# Substitutions in a minibinder against a C4-type zinc ribbon protein

The target was a C4-type zinc ribbon domain-containing protein from the FCB group.

Target sequence: MKEHAVKEELEHLVILNDIELLIDDLGKGNDAIERELGFDVSRKSDLEEARNRTRDKCNADLLRRYDRIRRKYGRVIAPVFDGVCYGCFQRLPTQLAQENRNEEILSCPHCGRFLYFMR

Starting binder sequence: MKKKDEKLEKEFLELLEEQQKKVPKSEREAIGWNFFAIYFFVESDNFEAEEERLEILKEFGGGKYYKFYKKAFNKLKKFKKE

Predicted structure:
């Protein structure tokens, strides 16, 4: 698999995770105000369409793994800095931390989140 | 060479660390995610998408920390363009 294709798959998952968290946030808003203004309904609909389009771009196997983690943690992608997974805050094995560059789809051995390497 | 990327990463981490000291422990995961999202969109030159994302946060979800996110976005964008 080419390095750019793997990075693109990971980026789609980050974008998807962001959209789904924004939709969650909108759902926590005041429903009475949202109905009266009508604005939140339109924005949520736009986000849901973007969610569907983004899901269509994702590799099906990765999306199934994503959805499993999404149900458990909510935040599926974890940034990695200084060898630490910022999803579960556990230190990664040295080989894993050194072999990153977002050129492979890698998961945290402790929490299972997809890793996005900062360094 | 990756000097530009190293500068952006350093600034992101400094901004994140500064804000994490100022917020309750229970809110740090959400703030950390939003700072990561800002970095992600800035790194990929998706500035318009990040501006839209921040406006959504301002209105309904992350409005309490909107000023922190906007400041971080503007600062990281500046470093990316240097």

All structures were modeled, and the effects on binding are predictions that no experiment has tested.

## F12L/W33Y/I56L

In the starting binder, Phe12 (helix 1) rested on target Met118, Trp33 (helix 2) on target Asn17, Asp18, Leu21, Arg75 and Ile77, and Ile56 (helix 3) grazed target Leu22 and Leu47. The variant gave a large predicted loss. Leu12 made no steady contact, and Tyr33 kept only Arg75 and Ile77, suggesting that smaller side chains covered these surfaces less well.

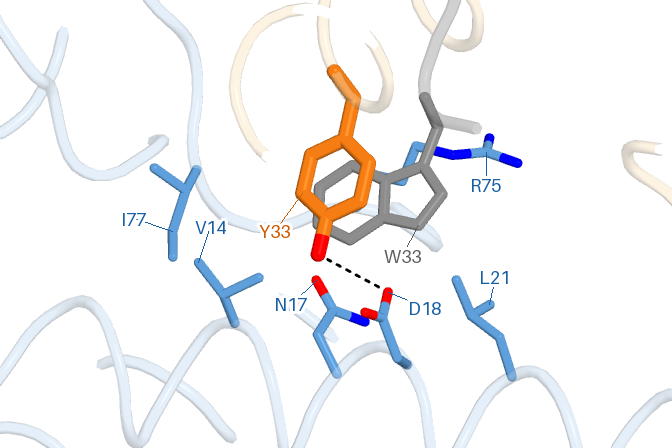
W33Y near target Asp18, Arg75 and Ile77, with the old side chain gray, the new one orange and target residues blue. Dashes in these pictures mark polar contacts in a single prediction; some don't hold up in repeat predictions, and the text doesn't count them.

## E9Y/W33V/R53K

Besides Trp33, this variant replaced the binder's Glu9 (helix 1), which lay against target Met118 and Arg119, and Arg53 (helix 3), which formed a salt bridge with target Asp18. A large predicted loss followed, and the binder could not be placed reliably. Removing tryptophan's broad ring was one plausible cause.

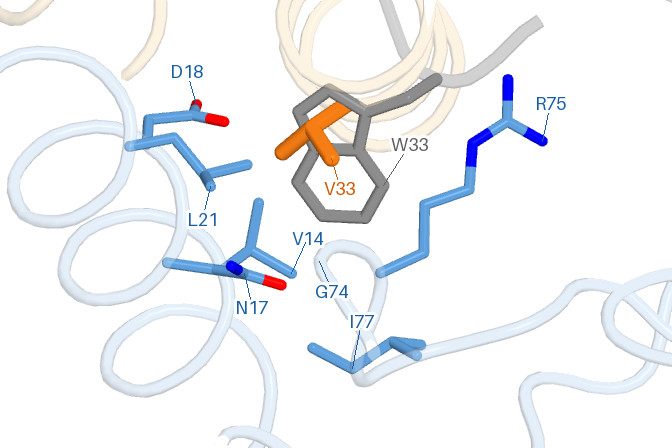
W33V near target Asp18, Leu21, Arg75 and Ile77.

## E6K/L13M/G32F

The binder's Glu6 (helix 1) and Gly32 (helix 2) had no stable contacts, while Leu13 touched target Phe81. The result was a predicted gain, and this variant became the running best. Lys6 stayed free, Met13 kept Phe81, and Phe32 reached target Pro79 and Tyr86. Binder Trp33 gained target Ala78, Pro79 and Gly87 while leaving Asn17 and Ile77. Added ring packing probably helped, although no substitution was tested alone.

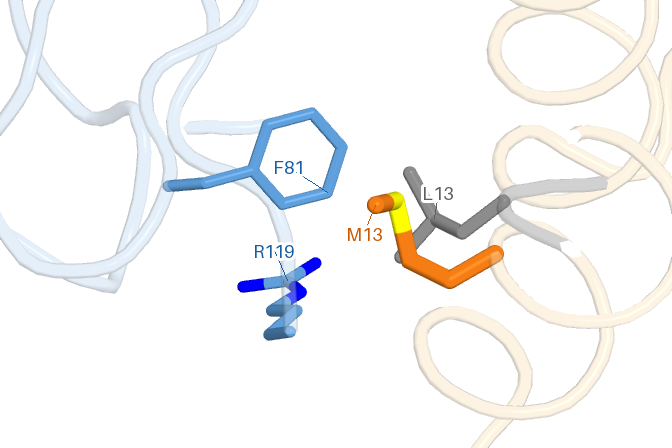
L13M near target Phe81 and Arg119.

## E43Y

Binder Glu43, on helix 2, formed salt bridges with target Lys7 and Arg119 and a hydrogen bond with Tyr116. Tyrosine brought a large predicted loss. It only brushed target Tyr116 and Met118, suggesting that a bulky neutral ring suited this positively charged spot poorly.

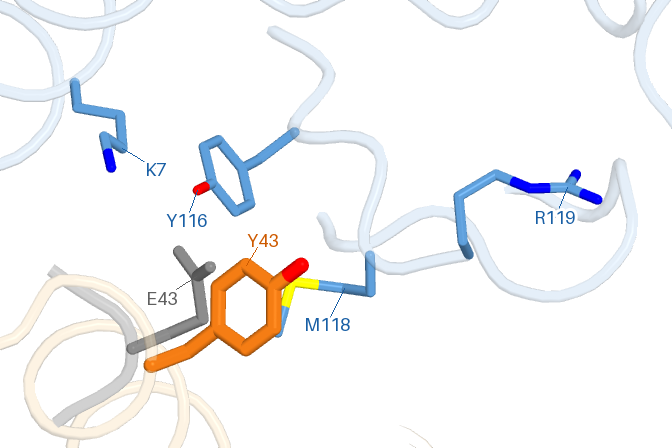
E43Y near target Lys7, Tyr116 and Arg119.

## F41V

Phe41, on binder helix 2, lay across target Glu11, Val14 and Ile15. With valine, the predicted loss was large and no dependable binding position emerged. Valine was probably too short to cover this largely nonpolar patch of target helix.

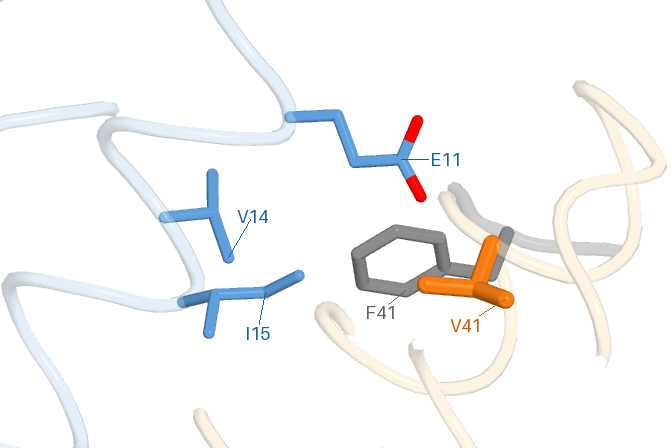
F41V near target Glu11, Val14 and Ile15.

## K7R/S44G/R53P

Binder Lys7 (helix 1) grazed target Arg119, Ser44 (helix 2) grazed target Lys7, Glu11 and Tyr116, and Arg53 paired with target Asp18. Together the substitutions produced a large predicted loss and an uncertain placement. Glycine and proline both tend to destabilize helices, so the binder's fold may have suffered along with its salt bridge.

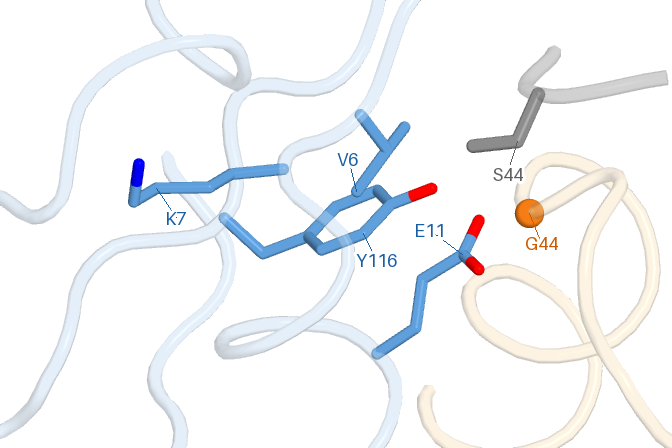
S44G near target Lys7, Glu11 and Tyr116.

## F12M/W33R/R53Y

In the running best, Phe12 touched target Phe81 and Met118, Trp33 covered target Arg75, Ala78, Pro79 and Gly87, and Arg53 held target Asp18. This too was a large predicted loss, with no trustworthy model of the complex. Arg33 would have brought positive charge near target Arg75, and Tyr53 could not form a salt bridge; either might have contributed.

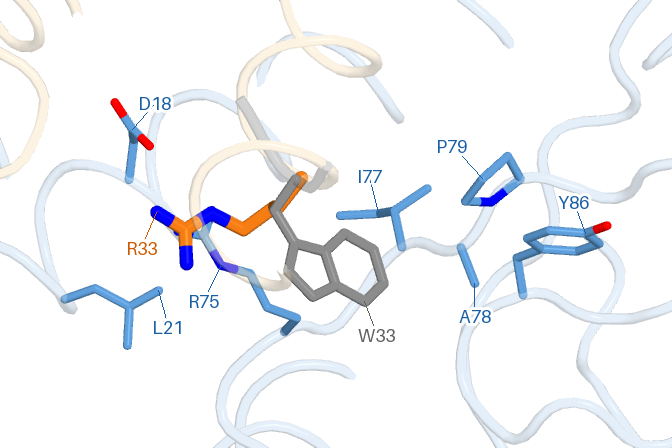
W33R, with the variant superposed on the earlier design's pose, near target Arg75, Ala78 and Pro79.

## E9A/F40I/E43V

Binder Glu9 contacted target Phe81, Met118 and Arg119, Phe40 (helix 2) covered target Leu10, Glu11, Val14 and Tyr116, and Glu43 bridged target Lys7 and Arg119. The combination gave a predicted loss. Ala9 and Val43 made only glancing contacts, and Ile40 kept just Tyr116. With contacts thinning at every substituted site, this variant alone could not identify the cause.

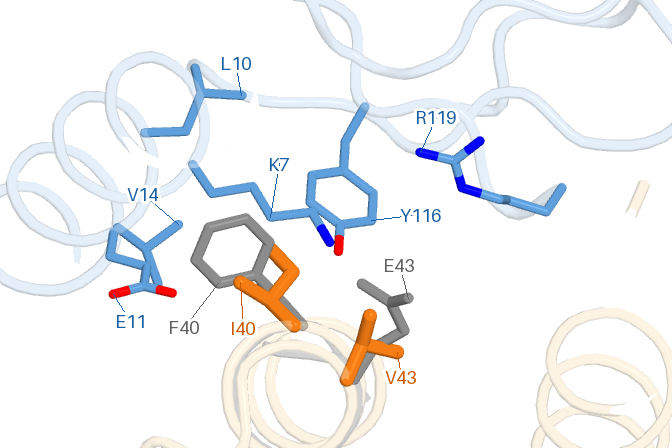
F40I/E43V near target Lys7, Glu11, Val14 and Tyr116.

## F36V

Phe36, in the middle of binder helix 2, packed against target Ile77, Ala78, Pro79, Tyr116 and Met118. Shortening it to valine caused a large predicted loss. Only the Pro79 contact survived, so the ring was probably needed to span this hydrophobic surface.

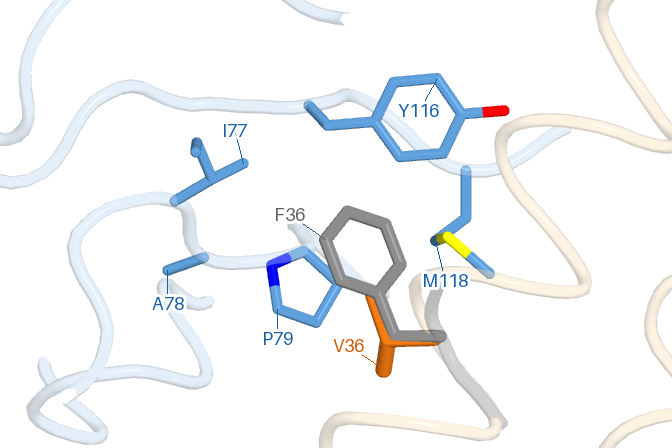
F36V near target Ile77, Pro79, Tyr116 and Met118.

## M13I/W33Y/E43D

Binder Met13 touched target Phe81, Trp33 lay against target Arg75, Ala78, Pro79 and Gly87, and Glu43 bonded to target Lys7, Tyr116 and Arg119. The models indicated a large predicted loss. The binder shifted: Ile13 kept Phe81, Asp43 lost Lys7, and Tyr33 left the Pro79 patch for target Asn17 and Leu21 while keeping Arg75. Tyrosine may again have been a poor substitute for the larger tryptophan.

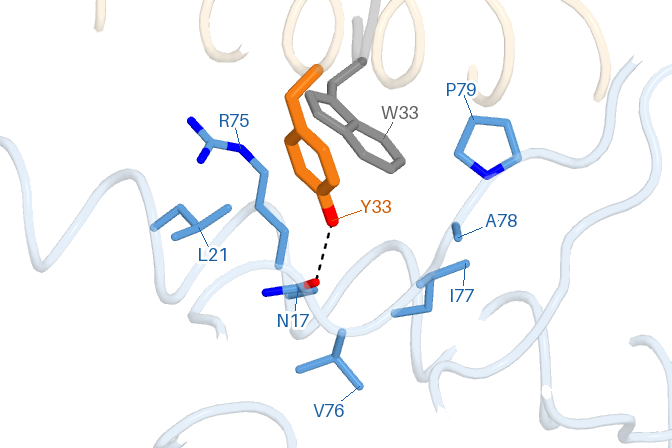
W33Y near target Asn17, Leu21, Arg75 and Pro79.

## F32Y/N34Q/Y39R

On binder helix 2, Phe32 touched target Pro79 and Tyr86, Asn34 grazed target Arg75, and Tyr39 covered target Tyr116 and Met118 while hydrogen-bonding to the Arg119 backbone. The outcome was a predicted loss. Tyr32 and Gln34 gained hydrogen bonds to the target's Tyr86 backbone and Asp18, respectively, but Tyr32 left Pro79 and Arg39 kept only Met118. The new polar bonds apparently did not repay the lost packing.

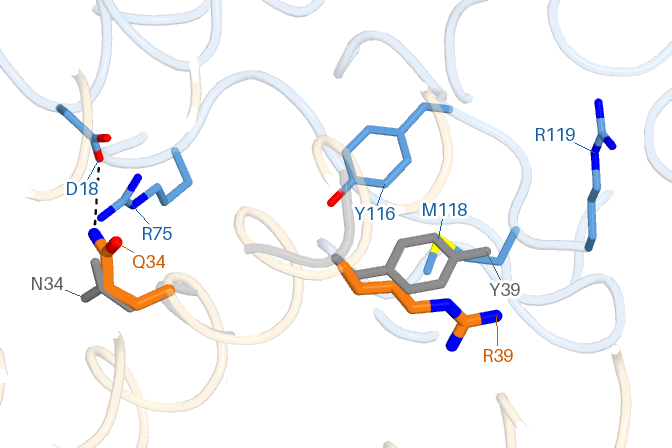
Y39R/N34Q near target Asp18, Arg75, Tyr116 and Met118.

## D5E/E9L/S44D

Binder Asp5 (helix 1) had no lasting contact, Glu9 lay against target Phe81, Met118 and Arg119, and Ser44 skimmed target Lys7, Glu11 and Tyr116. A predicted gain made this variant the running best. Glu5 brushed Arg119, Leu9 packed against Met118 and Arg119, and Asp44 formed a salt bridge with Lys7 despite the like-charged Glu11 nearby. Both the nonpolar leucine and the new charge pair may have helped.

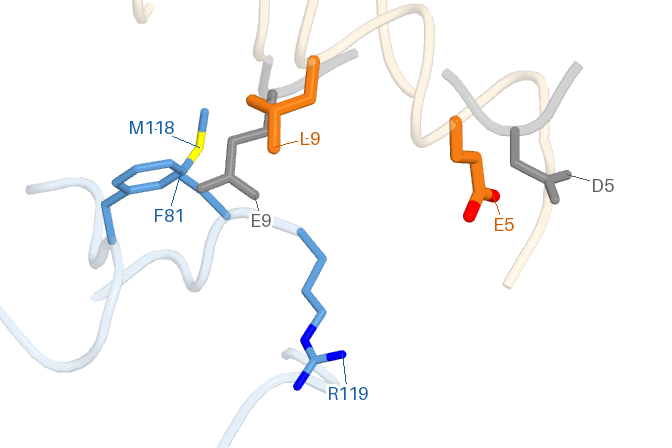
E9L/D5E near target Phe81, Met118 and Arg119.

## A37I/E43D/G61T

Binder Ala37 (helix 2) grazed target Val14, Glu43 bonded to target Lys7 and Tyr116, and Gly61, in a loop, grazed target Leu22 and Arg43. Predicted binding was essentially unchanged, so the running best stayed. In a shifted pose, Ile37 and Trp33 met target Asp18, while Asp43 and Thr61 had no steady contacts. New packing may have offset the lost bonds.

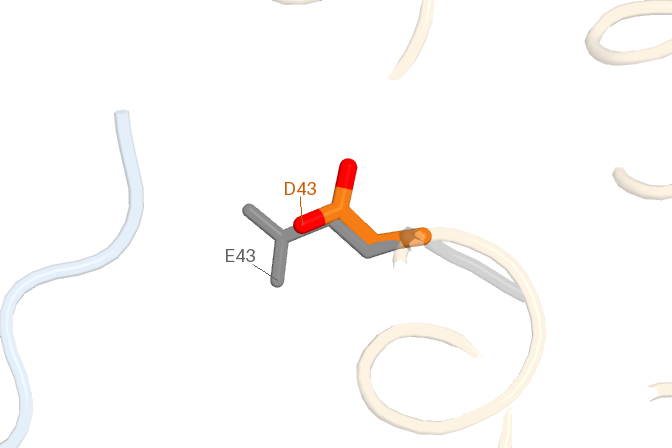
E43D, with the old binder superposed on the new pose and no target residue close enough to show.

## L9A/R53H/E59K

Binder Leu9 touched target Met118 and Arg119, Arg53 paired with target Asp18, and Glu59 (helix 3) had no stable partner. This variant showed a large predicted loss. Ala9 retained its neighbors, His53 offered Asp18 only a hydrogen bond, and Lys59 brushed target Arg43 and Asp46. Giving up the salt bridge was a plausible cost, since histidine is usually neutral.

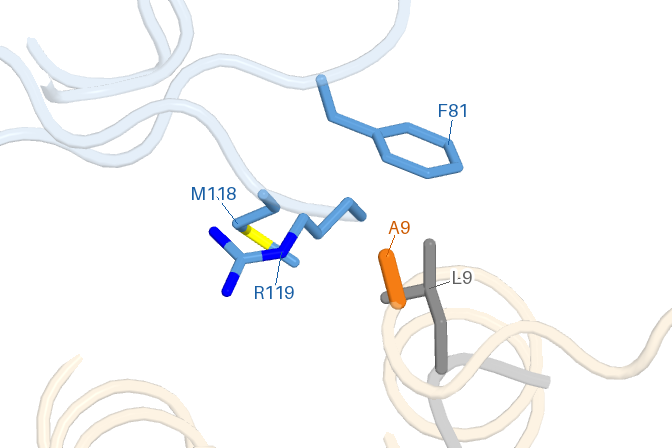
L9A near target Phe81, Met118 and Arg119.

## F40I

Binder Phe40 covered target Lys7, Leu10, Glu11, Val14 and Tyr116. On its own, isoleucine gave a predicted gain and was carried into the running best. Ile40 touched only Tyr116, but binder Tyr39 gained contact with that residue and Asp44 reached target His4 and Glu11. The smaller side chain may have let its neighbors settle closer. The earlier loss with E9A/F40I/E43V therefore probably arose from the accompanying substitutions or the different background.

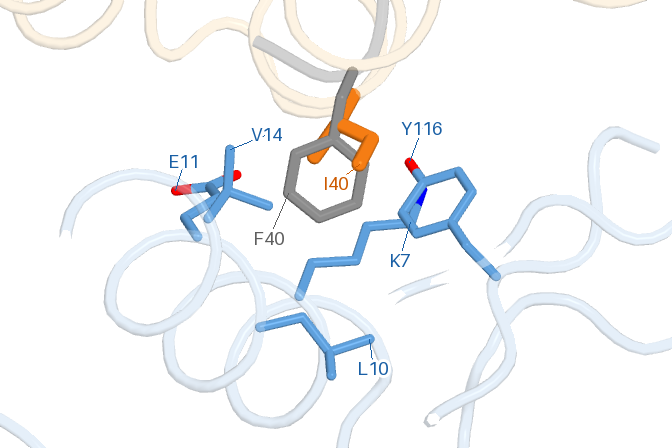
F40I near target Lys7, Glu11, Val14 and Tyr116.

## E5D

Binder Glu5 had no persistent target contact in the running best. Restoring aspartate made no appreciable predicted difference, and Glu5 was kept. Asp5 also stayed free, suggesting that D5E had contributed little to the earlier gain.

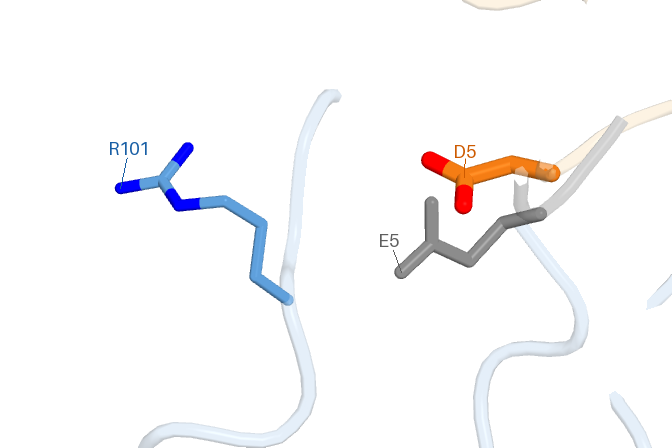
E5D with target Arg101.

## Y39R

Binder Tyr39 rested on target Tyr116 and Met118. Arginine alone produced a large predicted loss. It kept Met118 and hydrogen-bonded to the target's Arg119 backbone but left Tyr116, while binder Leu9 and Phe12 lost Met118 and Met13 lost target Phe81. The tyrosine ring probably supported this whole nonpolar cluster.

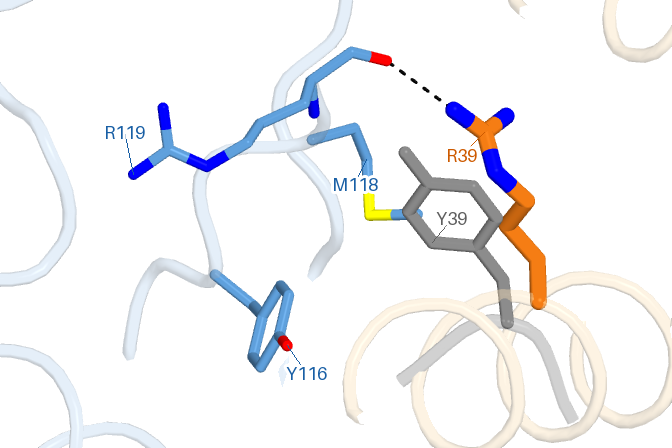
Y39R near target Tyr116, Met118 and Arg119.

## I40M/N46V/F60Q

Binder Ile40 touched target Tyr116, the loop residue Asn46 hydrogen-bonded to target Glu11, and Phe60 (helix 3) lay against target Arg43, Asp46 and Leu47. Replacing them led to a large predicted loss, with the binder's position unresolved. Valine's side chain cannot hydrogen-bond and glutamine lacks a ring, so several contacts may have weakened together.

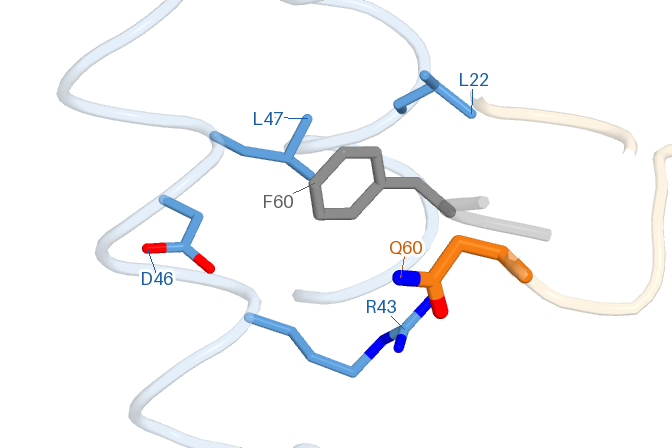
F60Q, with the variant superposed on the earlier design's pose, near target Arg43, Asp46 and Leu47.

## F36M/E43L/K64W

Binder Phe36 spanned target Ile77, Ala78, Pro79, Tyr116 and Met118, Glu43 bonded to target Lys7 and Tyr116, and Lys64, in a loop, had no steady contact. The predicted loss was large, and no reliable complex emerged. Losing the ring at 36 and the charge at 43 echoed F36V and E43Y, although their separate effects here were unknown.

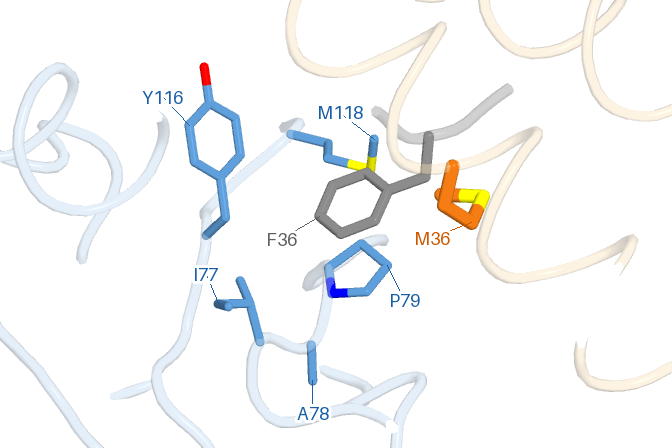
F36M near target Ile77, Pro79, Tyr116 and Met118.

## The final design

The best design carried D5E/E6K/E9L/L13M/G32F/F40I/S44D. It showed a large predicted gain over the start, with a confidently modeled interface.

Final binder sequence: MKKKEKKLLKEFMELLEEQQKKVPKSEREAIFWNFFAIYIFVEDDNFEAEEERLEILKEFGGGKYYKFYKKAFNKLKKFKKE

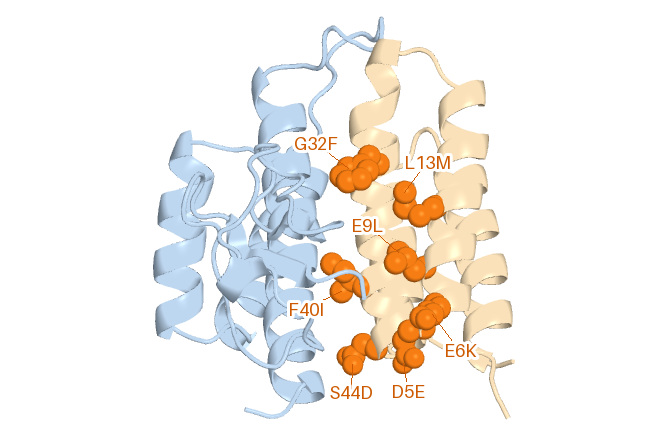
The final complex, with the target pale blue, the binder pale orange and side chains that differ from the start as orange spheres.

## What the predictions favored

Binder helix 2 carried most of the interface. Single substitutions supported aromatic rings at Phe36, over the target's Ile77, Pro79, Tyr116 and Met118; at Tyr39, against target Tyr116 and Met118; and at Phe41, on target Val14 and Ile15. Position 40 instead favored the more compact isoleucine. Combined substitutions gave weaker support for Phe32 and Trp33 around target Pro79, for nonpolar Leu9, Phe12 and Met13 near target Phe81 and Met118, and for Phe60 by target Leu47.

Around this packing, the predictions favored acidic binder residues at 43 and 44, near target Lys7, and Arg53 opposite target Asp18, although only position 43 was tested alone. Asn46 supplied a hydrogen bond to target Glu11. They disfavored valine at binder positions 36 and 41, arginine at 39 and tyrosine at 43, and every variant that replaced Trp33 or Arg53 showed a predicted loss.